# Fitting a minibinder to arsenate reductase

The binder covers a mostly helical surface of arsenate reductase from Fulvivirga. Two target helices, one near each end of the chain, offer a mix of aromatic, aliphatic, polar and charged side chains, and the 71-residue minibinder lays two helices of its own across them.

Target: MMVKDNEILFIYNPTSIKDREALAYANSLKHYKVKEYDVTKQVPTKRQLAELSEKLGVGIHSLVNHKSETYIEKYQHADLDRDDLLKAIVKSPSIIKTPIAEFKNTAEFVDSTYEFIKKDMKNK

Starting binder: SLEEAFEIIARLFSIAYIIERYIAREFGLSPEEYERLKEAVFGPLRRLAAILVEEEEEEEEEEEEEDFFDN

A model of the two together, with the target as the first chain:
């Protein structure tokens, strides 16, 4: 995905309280325009997922929330390779591990709003 | 604890964001009005969060000094 220097693409699931809290904090940032990416309304392409994993510095398996109901019901017992995982995410976007803050050249998982705030305050 | 304080702050940011979106949508703000709204809504919370980060840094420095002496 194309993200400019002054932008954050915030990839989130609006049914998650954790995700909504992190999004709210991201919107408080002075120097960024936050672009919301609701995974329940937009399905990322395989190329977008591959680019995201590269920015995060992780393999595709790390983009999956292995505790999500859909993953457990449909995919946990399958031995999925990289291409199959990409197909599974595109078919079932709810299994994406969210939220993710994507910048121009980097990305990070936002595992907690607390850690997100700490990192932001230290980078001033 | 500091962790509990940060959790409360995160919830305050969520409430502030709900208010900000409501006002921005309801009144059709100009870009300048929107920025003033964001500062008014988020500014105090960001200042409070900065204070808590400073408190946490002091605690971490104290812990590192103790570990260093136990070397």
């Amino acid at each position: 995905m194309m993200v400019k220097d002054n932008e954050i693409l915030f990839i989130y699931n609006p049914t998650s309280i954790k995700d909504r809290e992190a999004l709210a904090y991201a919107n408080s940032l002075k120097h960024y325009k936050v672009k919301e990416y609701d995974v329940t309304k937009q399905v990322p392409t395989k190329r977008q997922l591959a680019e995201l994993s590269e920015k995060l510095g992780v393999g595709i398996h790390s983009l999956v929330n292995h505790k999500s109901e859909t993953y457990i019901e449909k995919y946990q017992h399958a031995d999925l390779d990289r291409d199959d995982l990409l197909k599974a995410i595109v078919k079932s976007p709810s299994i994406i591990k969210t939220p993710i803050a994507e910048f121009k050249n980097t990305a990070e998982f936002v595992d907690s709003t607390y850690e997100f705030i700490k990192k932001d305050m230290k980078n001033k | 604890s500091l962790e509990e304080a940060f959790e409360i702050i995160a919830r305050l940011f969520s409430i502030a964001y709900i208010i900000e979106r409501y006002i921005a949508r309801e009144f059709g703000l100009s870009p300048e009005e929107y920025e003033r709204l964001k500062e008014a809504v988020f500014g105090p919370l960001r200042r409070l969060a900065a204070i808590l980060v400073e408190e946490e840094e002091e605690e971490e420095e104290e812990e590192e000094e103790e570990d260093f002496f136990d070397n």

All structures and outcomes here come from a prediction model and its scoring of the interface, with nothing measured in a lab. Each step alters the baseline, the best design so far.

Step 1. E20L replaces a glutamate in the binder's first helix that has no steady target contact. The design scores far above the start and becomes the baseline. The leucine makes no steady contact either, though binder S14 now rests against target E21. The contacts hardly explain so large a gain; leucine may stabilize the helix, or shedding a negative charge may help.

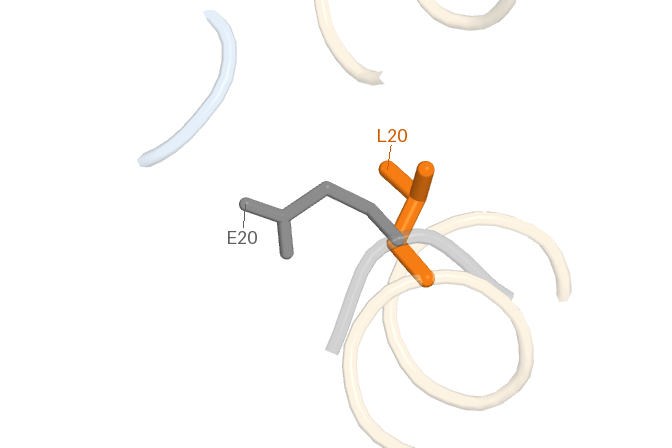
Binder E20L, with no target residue near enough to draw; close-ups show old side chains in gray, new ones in orange and target residues in blue. Here and below, any dashes link polar atoms that lie close in one sampled model; the discussion ignores those that don't recur across predictions.

Step 2. I9F/E39V/F42L/R46I changes four binder residues. I9 grazes target I117, E39 forms a salt bridge with K30, and F42 lies against N27 and S28. R46 hydrogen-bonds to target Y25 and S28, leans on M121 and pairs with D120. The result is far inferior by the score, and the model cannot place the binder confidently. Losing the arginine's polar network is a plausible cause, but the four effects cannot be separated.

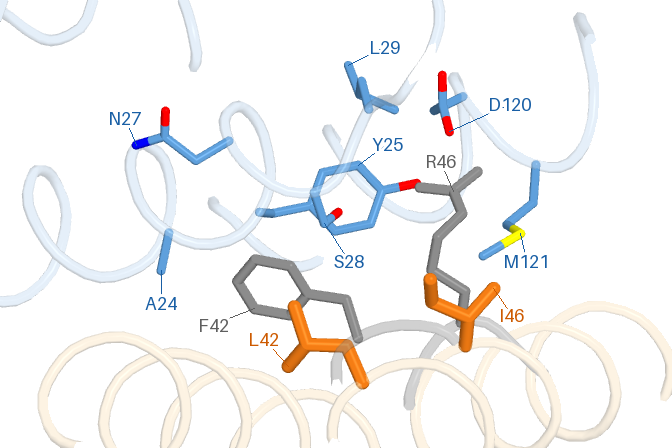
Binder R46I and F42L near target Y25, N27, S28, D120 and M121.

Step 3. F42Q tests the ring over target N27 and S28 by itself. Predicted binding is much worse, with no reliable pose. Although those target residues are polar, they seem better served by a broad, nonpolar face than by a flexible amide.

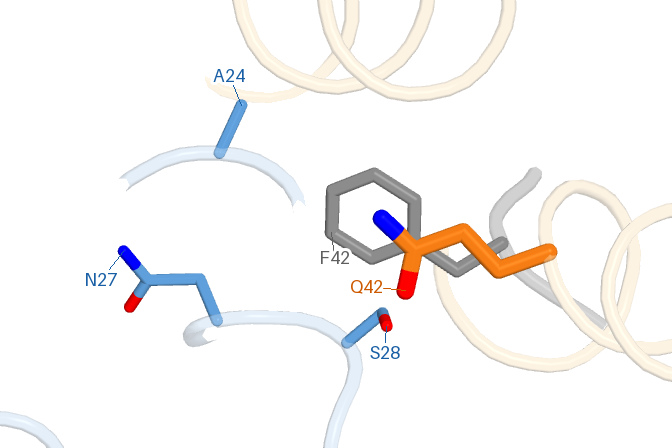
Binder F42Q beside target A24, N27 and S28.

Step 4. F42T puts a short, branched side chain at the same spot over target N27 and S28. This scores far below the baseline, again without a dependable placement. Threonine probably covers too little of the surface, and it is also a poorer helix former.

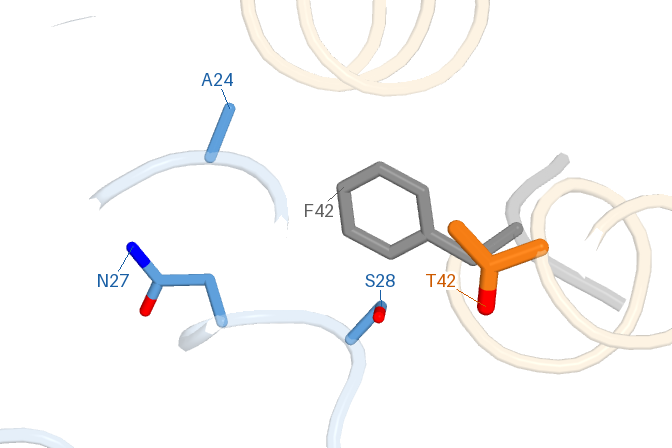
Binder F42T with target A24, N27 and S28.

Step 5. E33Q neutralizes a glutamate in the binder's second helix that makes no lasting target contact. The score is essentially unchanged, so E33 stays. Glutamine also remains clear of the target, suggesting that this charge matters little.

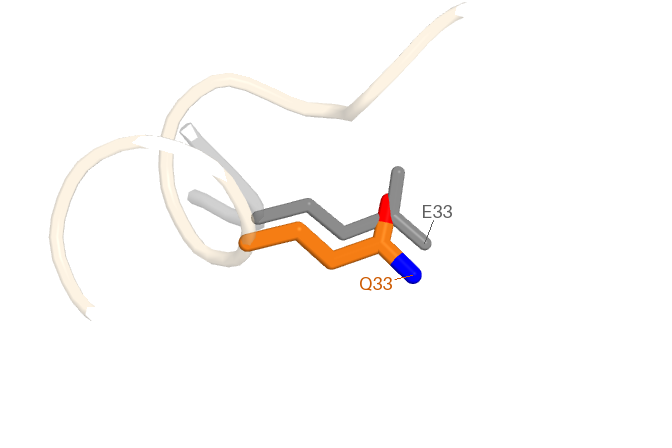
Binder E33Q, with no target residue close enough to show.

Step 6. K38E reverses the charge of a lysine that hydrogen-bonds to the backbone of target N27. By the model, this design is far less likely to bind, and its pose becomes uncertain. Lysine can donate a hydrogen bond to a backbone carbonyl, whereas glutamate cannot, which likely accounts for the drop.

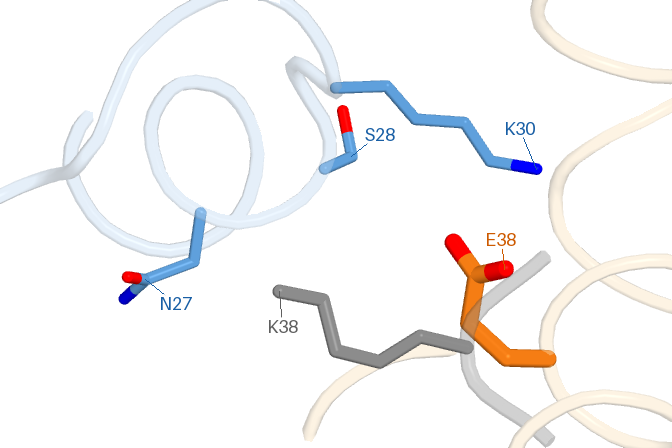
Binder K38E near target N27, S28 and K30.

Step 7. Y17L removes a tyrosine that sits against target L23, A24 and N27 and hydrogen-bonds to N27 and E36. The design scores about level with the baseline, which keeps Y17. Leucine retains only the packing against target A24 and N27, so that may be the useful part of this position's work.

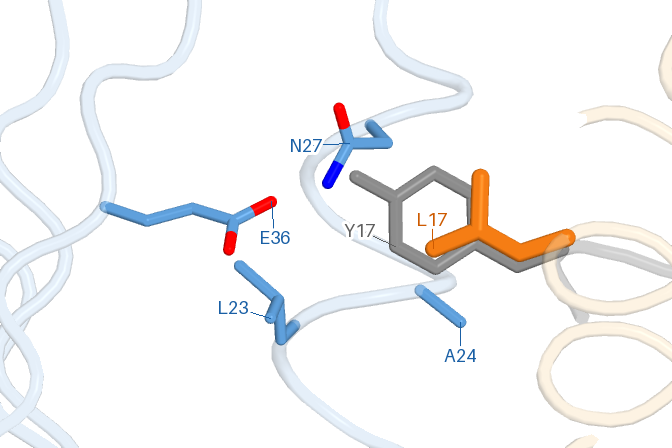
Binder Y17L among target L23, A24, N27 and E36.

Step 8. S14N enlarges a serine that touches target E21. The design is predicted to bind better and becomes the baseline. Asparagine reaches both R20 and E21 on the target, and binder Y17 now also packs against target E36. A slightly longer polar side chain appears to fill this charged edge more fully.

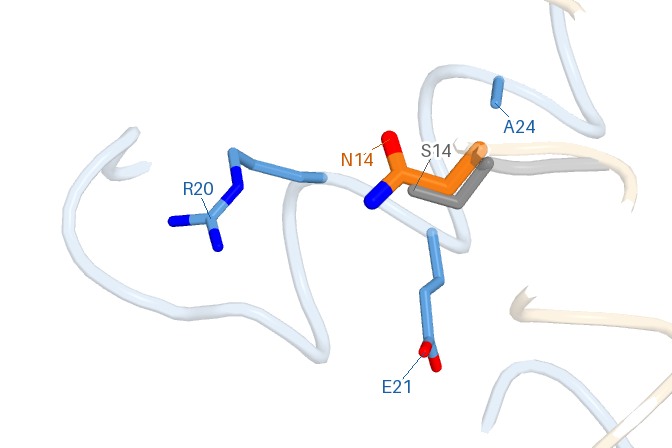
Binder S14N beside target R20, E21 and A24.

Step 9. L2I reshapes a residue at the binder's N-terminus with no steady target contact. The score holds about even, and L2 is retained. Isoleucine only brushes target Y114, presumably too lightly to matter.

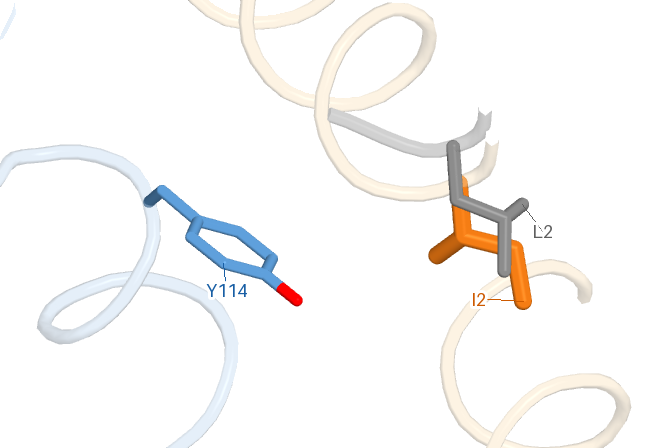
Binder L2I near target Y114.

Step 10. E56D shortens a glutamate that hydrogen-bonds to target Y114 and both packs and forms a salt bridge with K118. Predicted binding barely moves, and E56 remains. Aspartate keeps the hydrogen bond and salt bridge, which seem to suffice even though the packing on target K118 goes, as does that of binder Y17 on target E36.

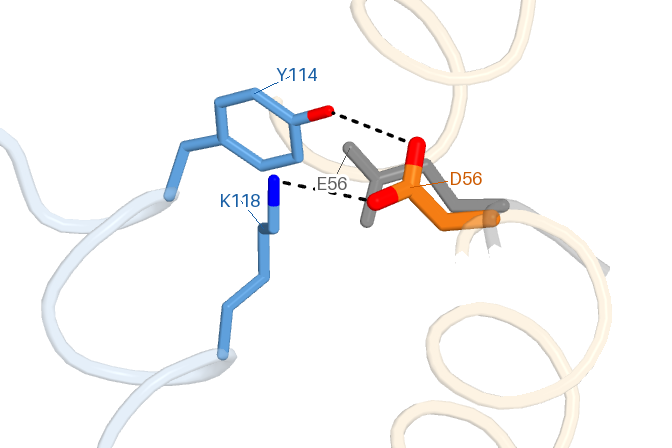
Binder E56D with target Y114 and K118.

Step 11. F6Y/F42L/A50M/E56Y alters binder F6, which rests on target Y114 and I117; F42, over N27 and S28; A50, against M121; and E56, the partner of Y114 and K118. The combination scores far below the baseline. Y6 adds target K118, and L42 and M50 keep their neighbors, but Y56 loses steady contact. Binder A10 and N14 also slip off target T113 and R20, respectively. The missing salt bridge or the missing ring at 42 could contribute, though neither is isolated.

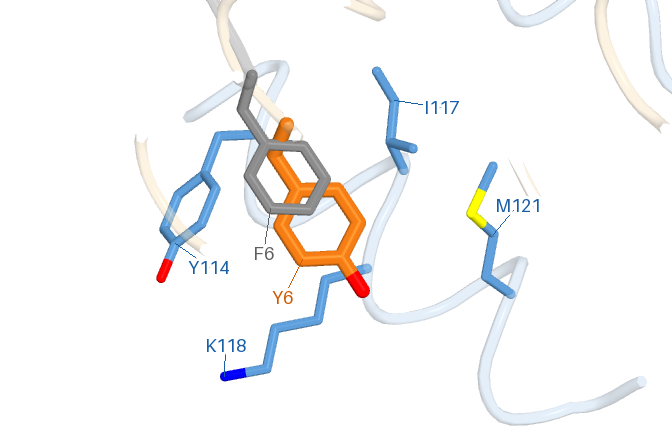
Binder F6Y near target Y114, I117, K118 and M121.

Step 12. E3R flips the charge of a binder glutamate with no stable target contact. It scores on a par with the baseline and is not kept. The arginine just skims target Y114, while binder Y17 loses its packing on target E36; neither change appears to count for much.

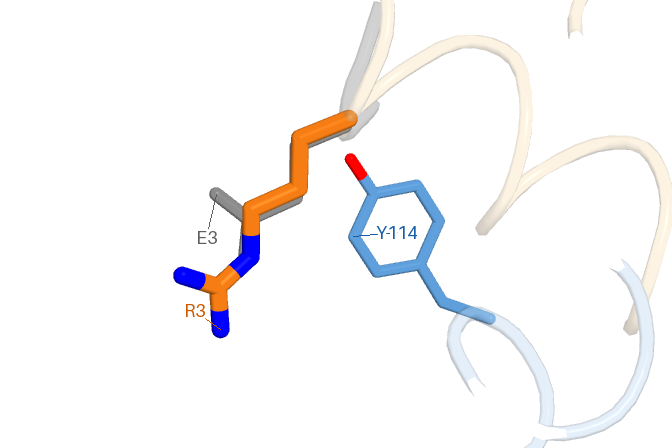
Binder E3R near target Y114.

Step 13. K38Y/F42R/R46T/V53I runs along the binder's second helix. It replaces the lysine bonded to target N27, the ring over N27 and S28, the arginine linking Y25, S28 and D120, and a valine nestled against K118 and M121. The design is predicted to bind far worse, and no trustworthy pose emerges. That fits the sensitivity already seen at binder positions 38 and 42, but says little about V53I.

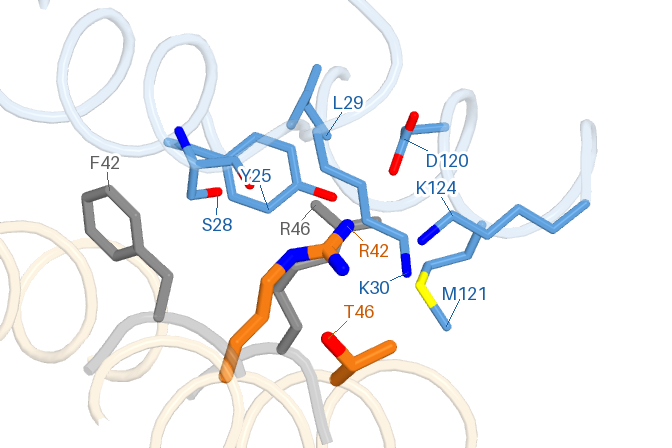
Binder R46T and F42R near target Y25, S28, K30, D120 and M121.

Step 14. E3R/R11S/E39D/E60K changes the binder's peripheral charges. E3 has no steady contact, R11 and E60 graze target E21 and K122 respectively, and E39 pairs with K30. The design is superior by the score, and all four substitutions enter the baseline. R3 now packs against target Y114, S11 still grazes E21, D39 only brushes K30, and K60 sits near the like-charged K118. These contacts do not readily explain the gain, and since E3R alone was neutral, the credit belongs to the set.

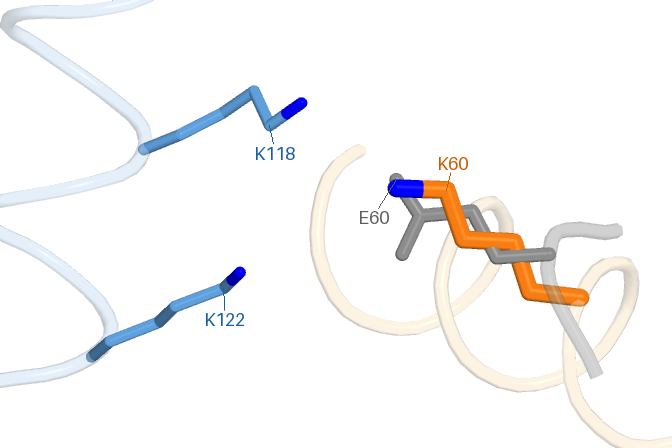
Binder E60K near target K118 and K122.

Step 15. R3K/R21G/F42L/A50N replaces binder R3, against target Y114; R21, which lightly touches E36; F42, over N27 and S28; and A50, against M121. The model rates binding as much less likely. K3 and G21 have no steady contacts, while L42 and N50 keep their partners. Binder R46, though unchanged, loses its hydrogen bonds to target Y25 and S28 and its packing on M121. Substitutions one helical turn to either side may have displaced it, and glycine may loosen the first helix.

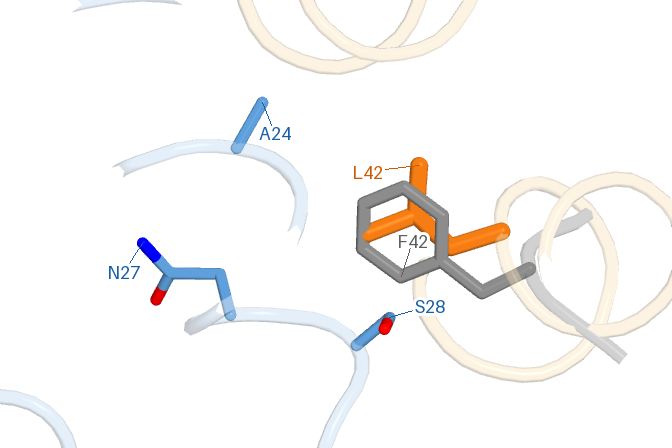
Binder F42L beside target A24, N27 and S28.

Step 16. R46E reverses the charge of the arginine that contacts target Y25, S28, D120 and M121. The score falls far below the baseline. Only a hydrogen bond to target S28 survives. Glutamate probably lacks the reach to span both target helices, and it brings a negative charge toward the acidic D120.

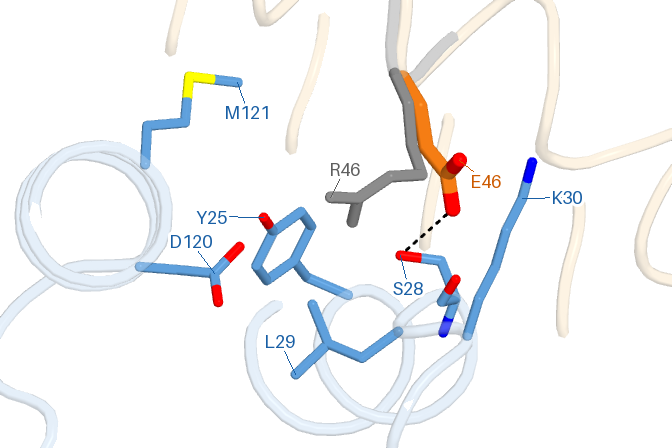
Binder R46E among target Y25, S28, K30, D120 and M121.

Step 17. S11R/F42Y/E56D/F69E changes binder S11, which grazes target E21; F42, over N27 and S28; E56, bonded to Y114 and K118; and F69, a loop residue without steady contact. The design is far inferior by the score. R11 still grazes target E21, D56 keeps both polar links, and E69 stays clear, but Y42 holds only S28. E56D was harmless earlier, so the added hydroxyl at 42 is a reasonable, unproven suspect.

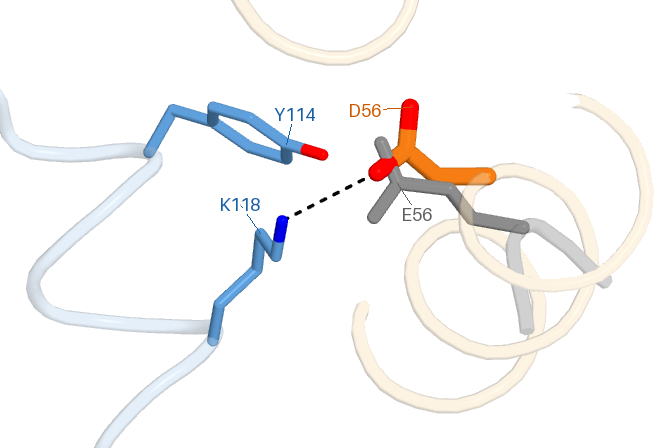
Binder E56D beside target Y114 and K118.

The best design comes from step 14 and carries E3R/R11S/S14N/E20L/E39D/E60K. It scores far above the start, and its predicted interface is confident.

Final binder: SLREAFEIIASLFNIAYIILRYIAREFGLSPEEYERLKDAVFGPLRRLAAILVEEEEEEKEEEEEEDFFDN

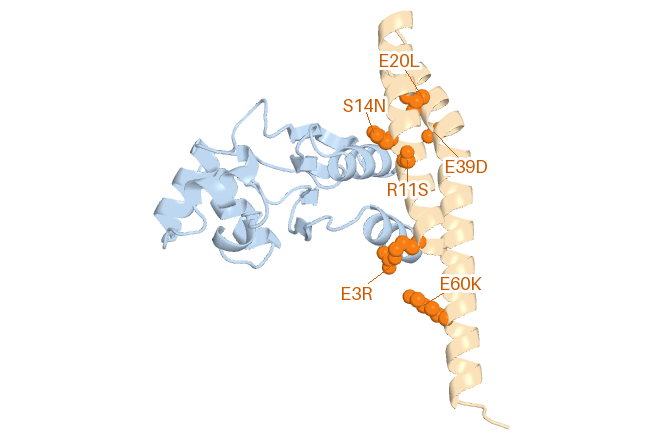
The final complex, with the target pale blue, the binder pale orange and side chains that differ from the start as orange spheres.

Against this target, the predictions favor three features on the binder's second helix: a lysine at 38 for the backbone of target N27, a phenylalanine at 42 over N27 and S28, and an arginine at 46 joining Y25 and S28 to D120 and M121. They disfavor glutamate at 38 or 46 and smaller polar residues at 42. Every design lacking F42 scores far worse, although leucine, arginine and tyrosine appear there only alongside other substitutions.

Farther along, binder A50 and V53 supply compact nonpolar packing on target M121, and either acidic residue at 56 serves Y114 and K118. On the first helix, binder F6, A10 and F13 cover target Y114, T113 and Y25, though none is tested alone. The model prefers asparagine to serine at binder position 14, beside target R20 and E21, and accepts tyrosine or leucine at 17, over A24 and N27. It also strongly favors leucine over glutamate at binder position 20, which has no steady contact with the target.